The starting design is a 119-residue nanobody that sits across helices and loops of its target, an anti-sigma factor antagonist from Peptoniphilaceae. All structures and outcomes here are computed, and none is measured.

Target: MFNLEIRDEGNRLRMIPTGEMDMYYTPQFKEQAVKAYTENKKDILIDGADLEYVDSTGLGGFMYLLNVVKEQGHEIAISNLDPNVKKLFTITKLDKIFTIEGDA

Starting design: QVQLVESGGGMVQPGGSLRLSCAASGFPISRYDMSWVRRAPGKGPEWVSYILPEEVLALYADSVKGRFTISRDNAKNTLYLQMNSLKPEDTALYYCARGFLTSKKRIYWGQGTQVTVSS

The two are predicted to dock like this:
């Protein structure tokens, strides 16, 4: 199961994925995130507090969104990642591409 | 039904080698992220190695890098962990898992195979 909530915080769009970003749900993330960004172009904060699982397909989904956003001069930060998901970003070096914020 | 069965563990002296196998059924390992995870006595699960679908990338914990090699044989639907230069701190129950370890969701893993490194 997967859901994406979007909140406009003025200076950034907060995107809140719930559930799993795997081969079955990552296409839904890509479609919904790109649509939301295209309608309201600004920097993005991905809030991972309810993100239960990510695999390599899910990482590809984040990379896809980043490429779209960077073409317009915007950035993506990610916060509140589960420790094991954060580890996945570190071992794949995506922590050098995304800003991984200290969790609040 | 997804099933993972680890084998190949045993007792070995420091500096020795072992090759772990994980026979998978119910899914093709070629299409999934696969991991080796270990649990040392009195400790929680520790990620050891991770391999992406179609062997795009294989990754290792710093503590095992250069000594362990993850691989898969898609024809046999089997994941492997070649462990060389074994140390006492490698003593643990080793699990094969489909996916990556997460604190919020159970991933599929087997019963584990014991590796004991002692002189």
């Amino acid at each position: 199961m997967f859901n994406l909530e979007i909140r406009d915080e003025g200076n950034r769009l907060r995107m809140i994925p719930t559930g799993e970003m795997d081969m079955y749900y990552t296409p839904q993330f890509k479609e919904q995130a790109v649509k939301a960004y295209t309608e309201n172009k600004k920097d993005i904060l991905i809030d991972g507090a309810d993100l239960e699982y990510v695999d390599s397909t899910g990482l590809g989904g984040f990379m896809y969104l980043l490429n779209v956003v960077k073409e317009q001069g915007h950035e993506i930060a990610i916060s509140n990642l589960d420790p094991n998901v954060k580890k996945l970003f570190t071992i794949t070096k995506l922590d050098k591409i995304f800003t991984i914020e200290g969790d609040a | 039904q997804v099933q993972l069965v680890e084998s190949g563990g045993g007792m070995v002296q420091p500096g020795g080698s072992l090759r772990l196998s994980c026979a998978a059924s119910g899914f093709p390992i070629s299409r999934y992220d696969m991991s080796w995870v270990r649990r040392a006595p009195g400790k929680g699960p520790e990620w050891v190695s991770y391999i992406l679908p179609e062997e795009v990338l294989a990754l290792y914990a710093d503590s095992v890098k250069g000594r362990f090699t993850i691989s898969r044989d898609n024809a046999k639907n089997t994941l492997y962990l070649q462990m060389n230069s074994l140390k006492p701190e490698d003593t643990a129950l080793y699990y094969c898992a489909r996916g990556f370890l997460t604190s919020k969701k159970r991933i599929y893993w087997g019963q584990g195979t014991q590796v004991t490194v002692s002189s």

Numbering is sequential along each chain and follows no antibody scheme. In the binder's CDR1, Y32 hydrogen-bonds to target Y24, and D33 to target S56. Binder W47, Y50, L59 and F100 together cover a helical patch formed by target K87, L88, I91 and T92. Further along, CDR3 follows the target's loops, where binder K105 forms a salt bridge with target E20. Each design is compared with its parent, the best design so far, and only a design that improves on the parent passes its substitutions on.

## Design 1

If the binder takes on D33→T, G99→W, F100→Y and K104→D, its predicted engagement with the target is severely impaired. No reliable binding pose emerges, so the new contacts are unknown. In the parent, binder G99 just grazes target Y53, and tryptophan may not fit there. Binder K104 rests against target D82, which could repel an aspartate.

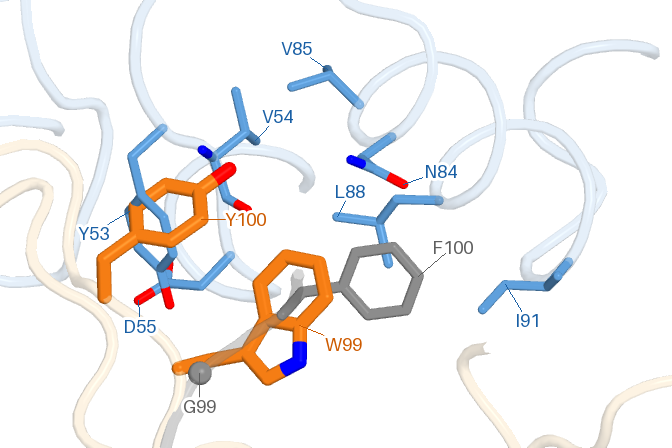
F100→Y and G99→W are laid onto the parent's pose near target Y53, N84 and L88, with old side chains gray, new ones orange and target residues blue. Here and below, any dashes link polar atoms that lie close in one sampled model; a bond that most other predictions lack is treated as absent in the text.

## Design 2

The predicted outcome of Y32→R, D33→N and P53→G is a large loss of engagement. The binder cannot be placed with confidence. The CDR1 hydrogen bonds to target Y24 and S56 are put at risk together, while glycine in place of proline may loosen CDR2.

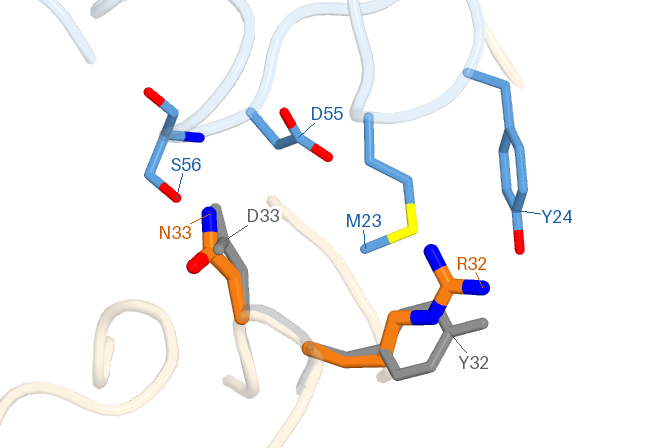
D33→N and Y32→R are overlaid on the parent's pose beside target M23, Y24, D55 and S56.

## Design 3

Modelled binding after E55→L, F100→T and T102→S improves, and this design becomes the parent. Binder F100 lay against target N84, K87, L88 and I91. The smaller threonine keeps L88, meets target D55 and forms backbone-mediated hydrogen bonds with target Y53 and V54, suggesting that polar pairing with this loop can replace aromatic bulk.

Binder L55 reaches target S56, whereas the glutamate had no steady partner, and binder S102 retains the bond to the backbone of target E52. Binder E54 also settles against target S56 and T57. The gain cannot be assigned to any one substitution.

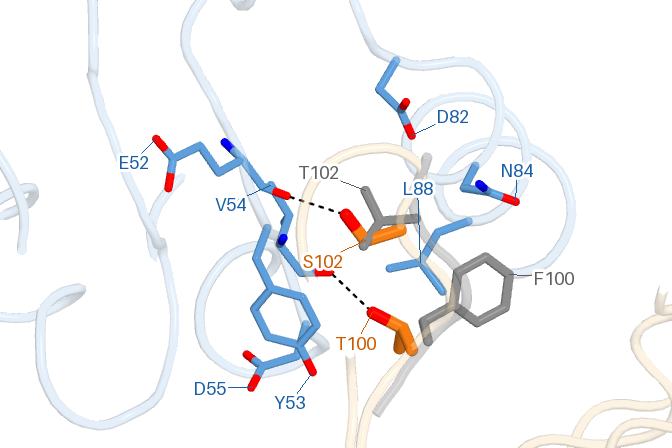
F100→T and T102→S are shown with target E52, Y53, V54, D55 and L88.

## Design 4

With R31→E, G99→F and K105→R, engagement is expected to be greatly weakened. No dependable pose is found. Arginine keeps the charge with which binder K105 pairs with target E20, but changes its shape. Phenylalanine at binder position 99 may crowd target Y53 or distort CDR3.

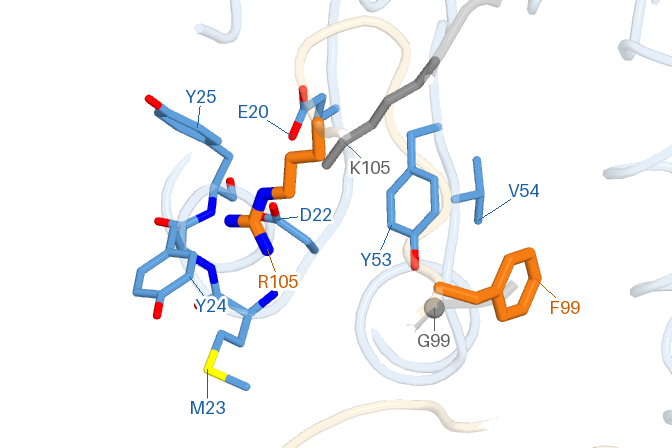
K105→R and G99→F are superimposed on the parent's pose near target E20, M23, Y24 and Y53.

## Design 5

The computed result of D33→S, S102→D and K104→N is a large loss, with the binder's placement unresolved. The original residues hydrogen-bond to the target backbone at S56, E52 and A49, respectively. Such bonds depend on reach and geometry, and the new aspartate would also bring negative charge close to target E52.

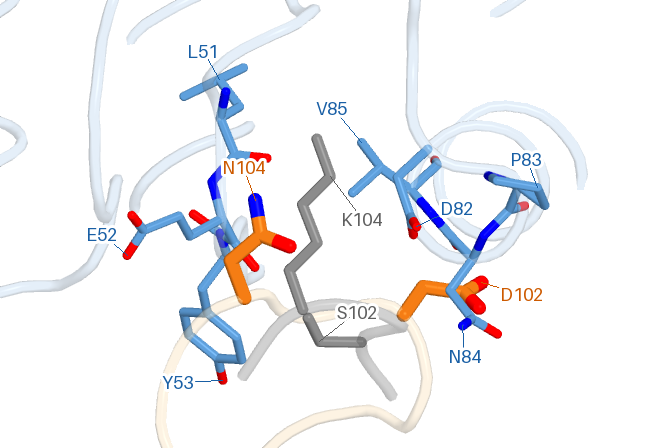
K104→N and S102→D are laid onto the parent's pose beside target E52, Y53, D82 and N84.

## Design 6

Predicted binding after D33→Q, L52→T, L55→Y and K105→W deteriorates sharply, and no trustworthy complex is obtained. The first three substitutions all alter residues gathered around target S56, which may disrupt the fit there. Tryptophan, being uncharged, cannot keep the salt bridge to target E20.

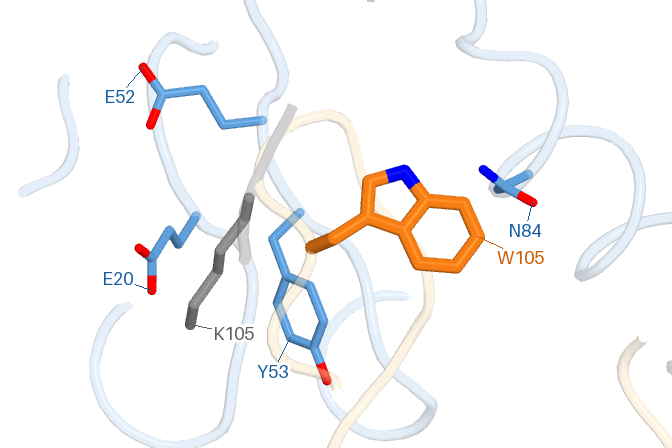
K105→W is overlaid on the parent's pose among target E20, E52, Y53 and N84.

## Design 7

If the binder acquires L52→V, L59→N, L101→T and S103→N, its modelled engagement is heavily impaired, and its pose is uncertain. Three leucines that touch target S56, I91 and N84 become shorter or more polar, plausibly thinning the packing. The hydrogen bonds from binder S103 to target D82 and N84 may also suffer.

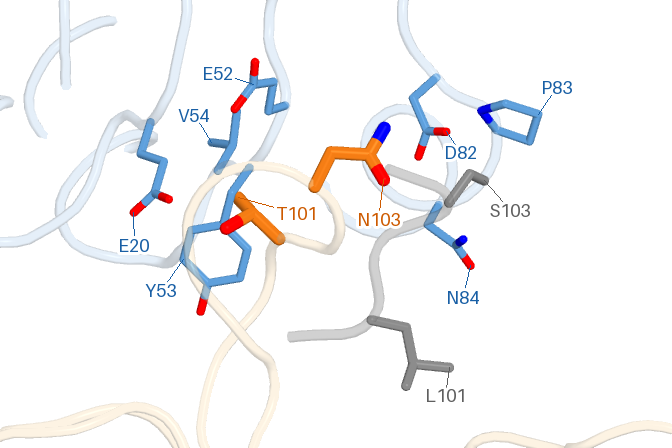
L101→T and S103→N are placed on the parent's pose near target Y53, D82 and N84.

## Design 8

The predicted outcome of P53→I, R106→G and I107→T is an improvement, and all three are carried forward. Binder I53 only brushes target S56, as the proline did, and neither new CDR3 residue holds a steady contact. Nearby, the backbone of binder E54 gains a hydrogen bond to target S56, while binder L55 leaves that serine and lies against target L59 and T92. Removing the proline may let CDR2 adjust, but the substituted residues' own contacts do not explain the gain.

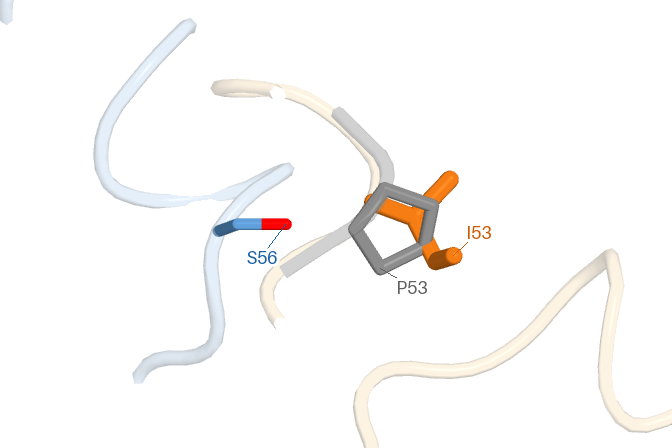
P53→I is shown beside target S56.

## Design 9

Computed binding after D33→T, I53→T, L59→V and K104→R falls steeply, with no convincing pose. Threonine may fail to reproduce the bonds from binder D33 to target S56, and valine may fall short of target I91. Arginine preserves the lysine's charge, though not necessarily its bond to the backbone of target A49.

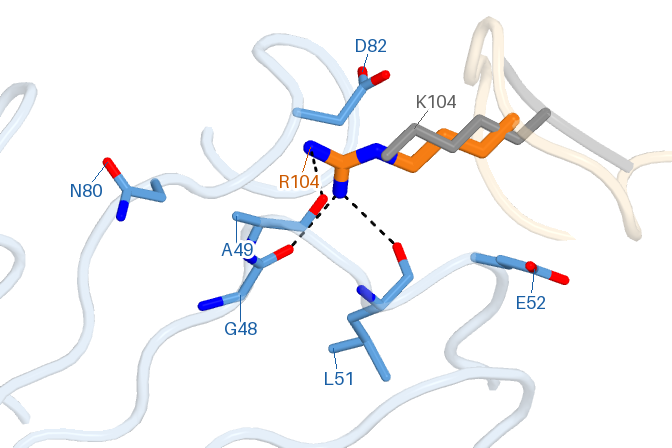
K104→R is shown with target A49, E52 and D82.

## Design 10

Given L52→Y, L55→S and K105→Y, engagement is expected to be much poorer, and the binder finds no reliable position. In the parent, binder L52 fits against target S56 and L88, and binder L55 against target L59 and T92. Tyrosine may be too large for the first site and serine too small for the second. The charge that pairs with target E20 is also removed.

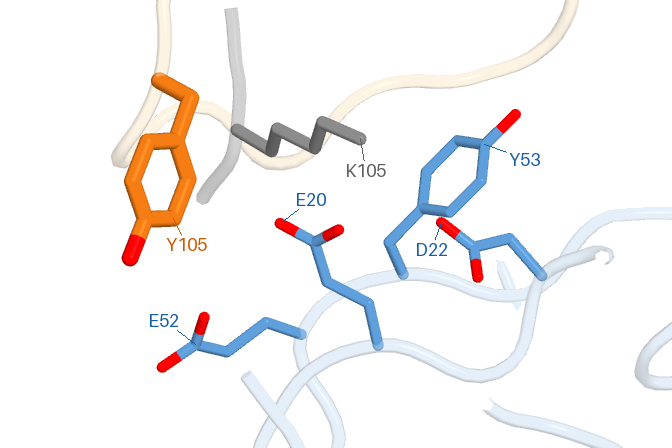
K105→Y is superimposed on the parent's pose near target E20, D22, E52 and Y53.

## Design 11

The modelled effect of L59→W, G99→P, T100→I and S102→N is a large loss. The new contacts cannot be established. Isoleucine lacks the hydroxyl with which binder T100 bonds to the backbone of target V54, and a neighbouring proline could bend CDR3 away. Tryptophan may also crowd target I91.

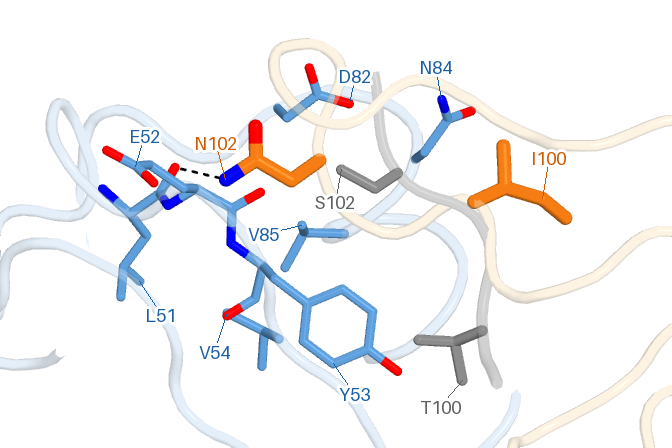
S102→N and T100→I appear with target E52, Y53, V54 and N84.

## Design 12

Predicted binding after I53→P, E54→A, T100→A and L101→F deteriorates greatly, leaving the pose in doubt. Binder position 100 again loses the hydroxyl that serves target V54, and the restored proline may undo the CDR2 adjustment around target S56. Neither effect can be separated from those of the other two substitutions.

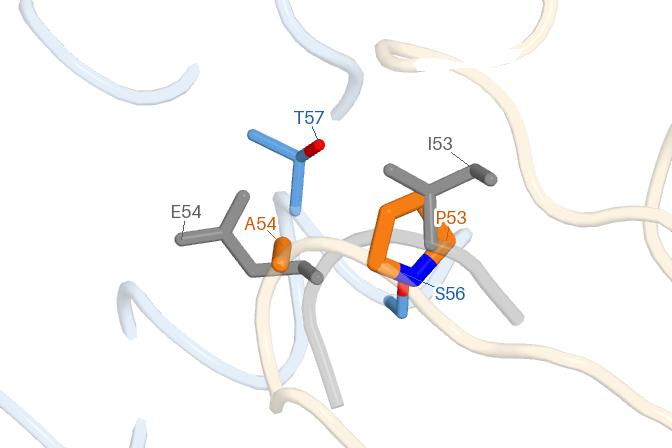
E54→A and I53→P are shown beside target S56 and T57.

## Design 13

If the binder takes on Y50→F, E54→R and L101→I, its computed engagement is strongly impaired. Binder R54 adds a hydrogen bond to target T57, and binder K105 a salt bridge to target E52. However, binder F50 keeps target I91 but loses L88, and binder I101 only skims target N84. Binder S102 and S103 lose their bonds to target E52, D82 and N84. These losses appear to outweigh the new polar contacts.

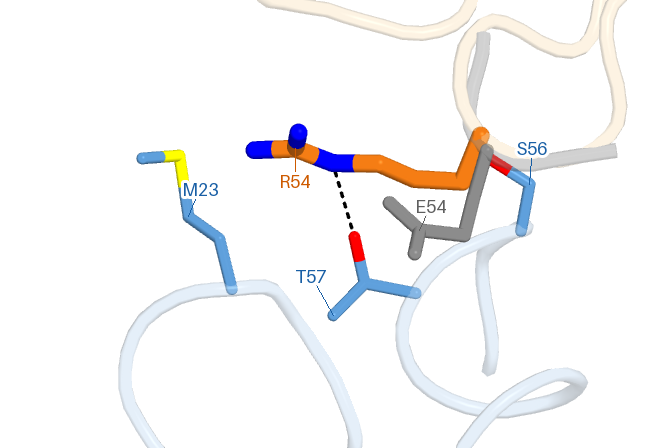
E54→R is shown with target M23, S56 and T57.

## Design 14

The predicted outcome of Y50→N, L101→F and S103→A is a large loss. Binder N50 gives up nearly all of the tyrosine's contact with target L88 and I91, while binder F101 shifts from target N84 onto K87, L88 and I91. Alanine cannot keep the serine's bonds to target D82 and N84. Binder S102 and K104 lose their bonds to the target backbone, and binder L52 leaves target S56, suggesting a wider rearrangement.

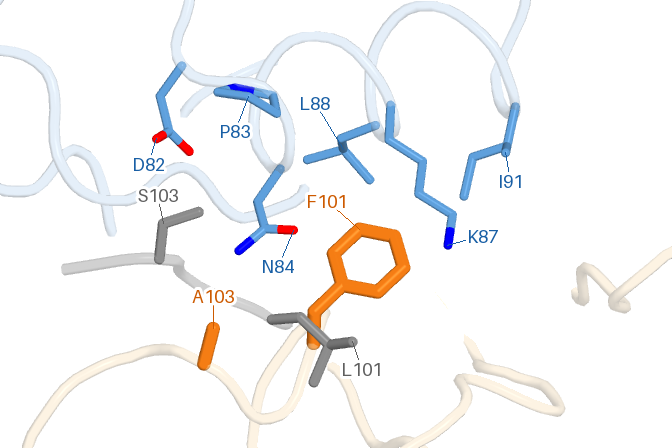
L101→F and S103→A appear with target D82, N84, K87, L88 and I91.

## Design 15

Modelled binding after L52→M, S103→H and K105→R worsens markedly. Methionine keeps the leucine's contacts and adds target T92, but binder L55 parts from target L59. Histidine forfeits the bonds to target D82 and N84, arginine holds neither target E20 nor Y53, and binder K104 releases target A49. The damage seems to lie mainly along CDR3.

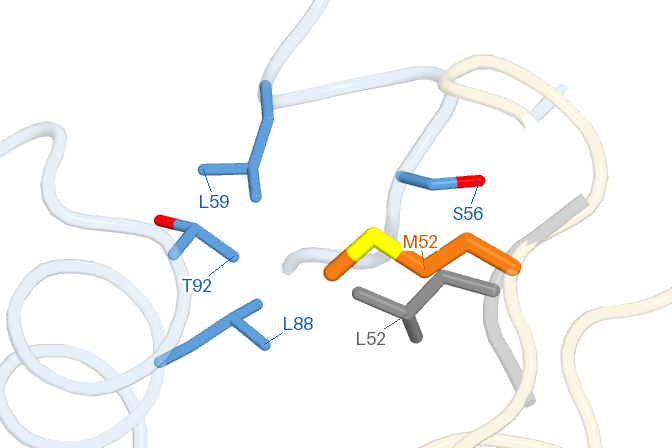
L52→M is shown among target S56, L59, L88 and T92.

## Design 16

With Y32→R, Y50→N, T100→I and S103→D, engagement is expected to be far weaker, and no secure pose results. The binder loses both a ring that covers target L88 and I91 and the hydroxyl that bonds to target V54. The new aspartate may also repel target D82.

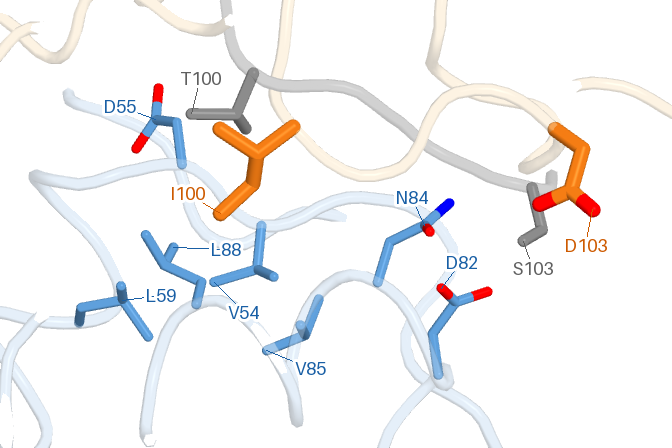
T100→I and S103→D are overlaid on the parent's pose near target V54, D55, D82 and N84.

## Design 17

The computed outcome of E54→A, A58→I, L101→I and K105→G is an improvement, making this the new parent. Binder A54 retains the glutamate's backbone bond to target S56 and its packing against S56 and T57, so the long acidic side chain seems dispensable. Target S56 also gains a bond from the backbone of binder I53 and regains contact with binder L55. Binder I58 has no steady partner.

CDR3, by contrast, loosens. Binder I101 only grazes target N84, G105 abandons the salt bridge to target E20, and binder S103 and K104 lose their hydrogen bonds. A closer CDR2 fit may compensate, though the contacts explain this only partly. Similar CDR3 losses in earlier designs may therefore not be the whole reason for their decline.

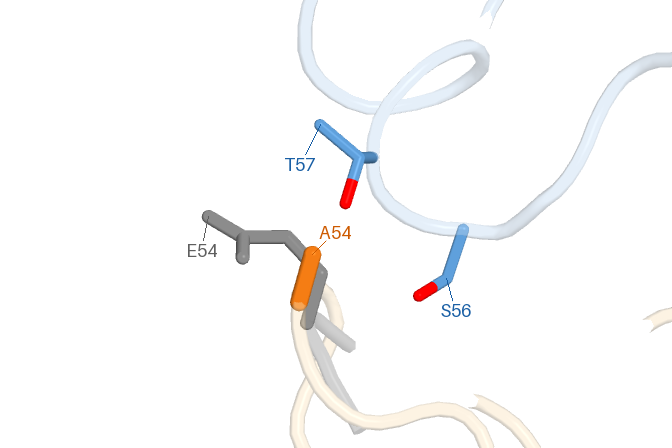
E54→A is shown beside target S56 and T57.

## Design 18

Predicted binding after R31→I, D33→H, Y50→I and G105→H deteriorates severely, without a dependable pose. Histidine may be too bulky to reproduce the bonds from binder D33 to target S56, and isoleucine may not span target L88 and I91 as tyrosine does.

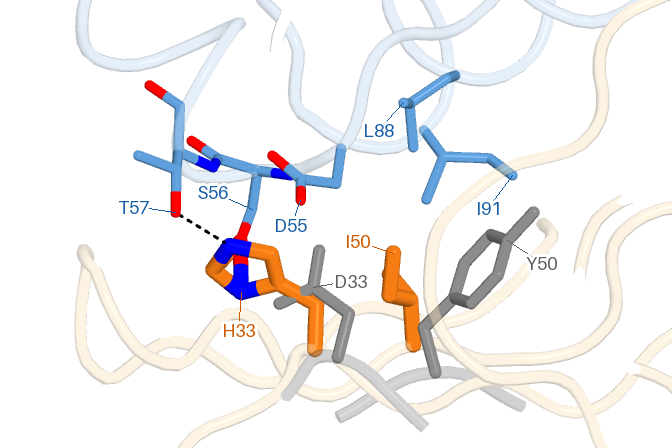
D33→H and Y50→I appear with target D55, S56, T57, L88 and I91.

## What the target favors

Design 17 is the best overall, with a confidently modelled interface and far better predicted binding than the start. It carries P53→I, E54→A, E55→L, A58→I, F100→T, L101→I, T102→S, K105→G, R106→G and I107→T.

Final design: QVQLVESGGGMVQPGGSLRLSCAASGFPISRYDMSWVRRAPGKGPEWVSYILIALVLILYADSVKGRFTISRDNAKNTLYLQMNSLKPEDTALYYCARGTISSKGGTYWGQGTQVTVSS

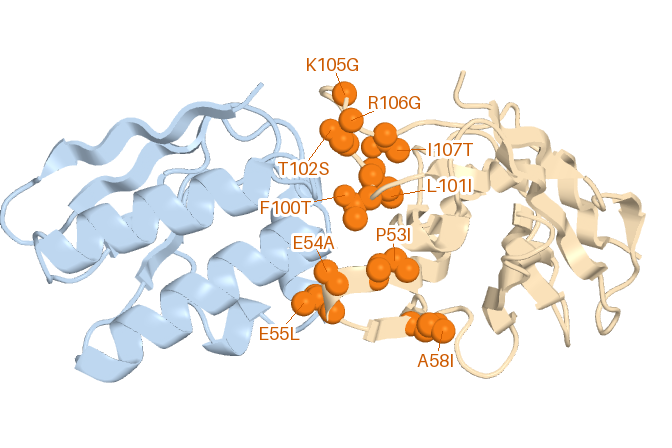
The final complex has the target in pale blue and the binder in pale orange, with side chains that differ from the start as orange spheres.

Because substitutions always come in groups, the preferences at single positions are inferences. The predictions favor a binder that encloses target S56, using hydrogen bonds from D33 and the backbone at positions 53 and 54, with leucines at 52 and 55. Alanine suffices at binder position 54. Although binder D33 lies near the like charge of target D55, every design that replaces it fares far worse.

On the helical patch around target L88, I91 and T92, the predictions favor aromatic and aliphatic cover from binder W47, Y50, L55 and L59. Along the target loop from E52 to V54, they favor small hydroxyl-bearing residues, binder T100 and S102. At the edges, binder Y32 meets target M23 and Y24, and binder K104 rests on target E52, whereas the salt bridge to target E20 can be given up.

The predictions argue against replacing binder D33, Y50 or L52, putting bulk or proline in place of G99, removing the hydroxyls of T100 and S102, or adding acidic residues near target E52 and D82.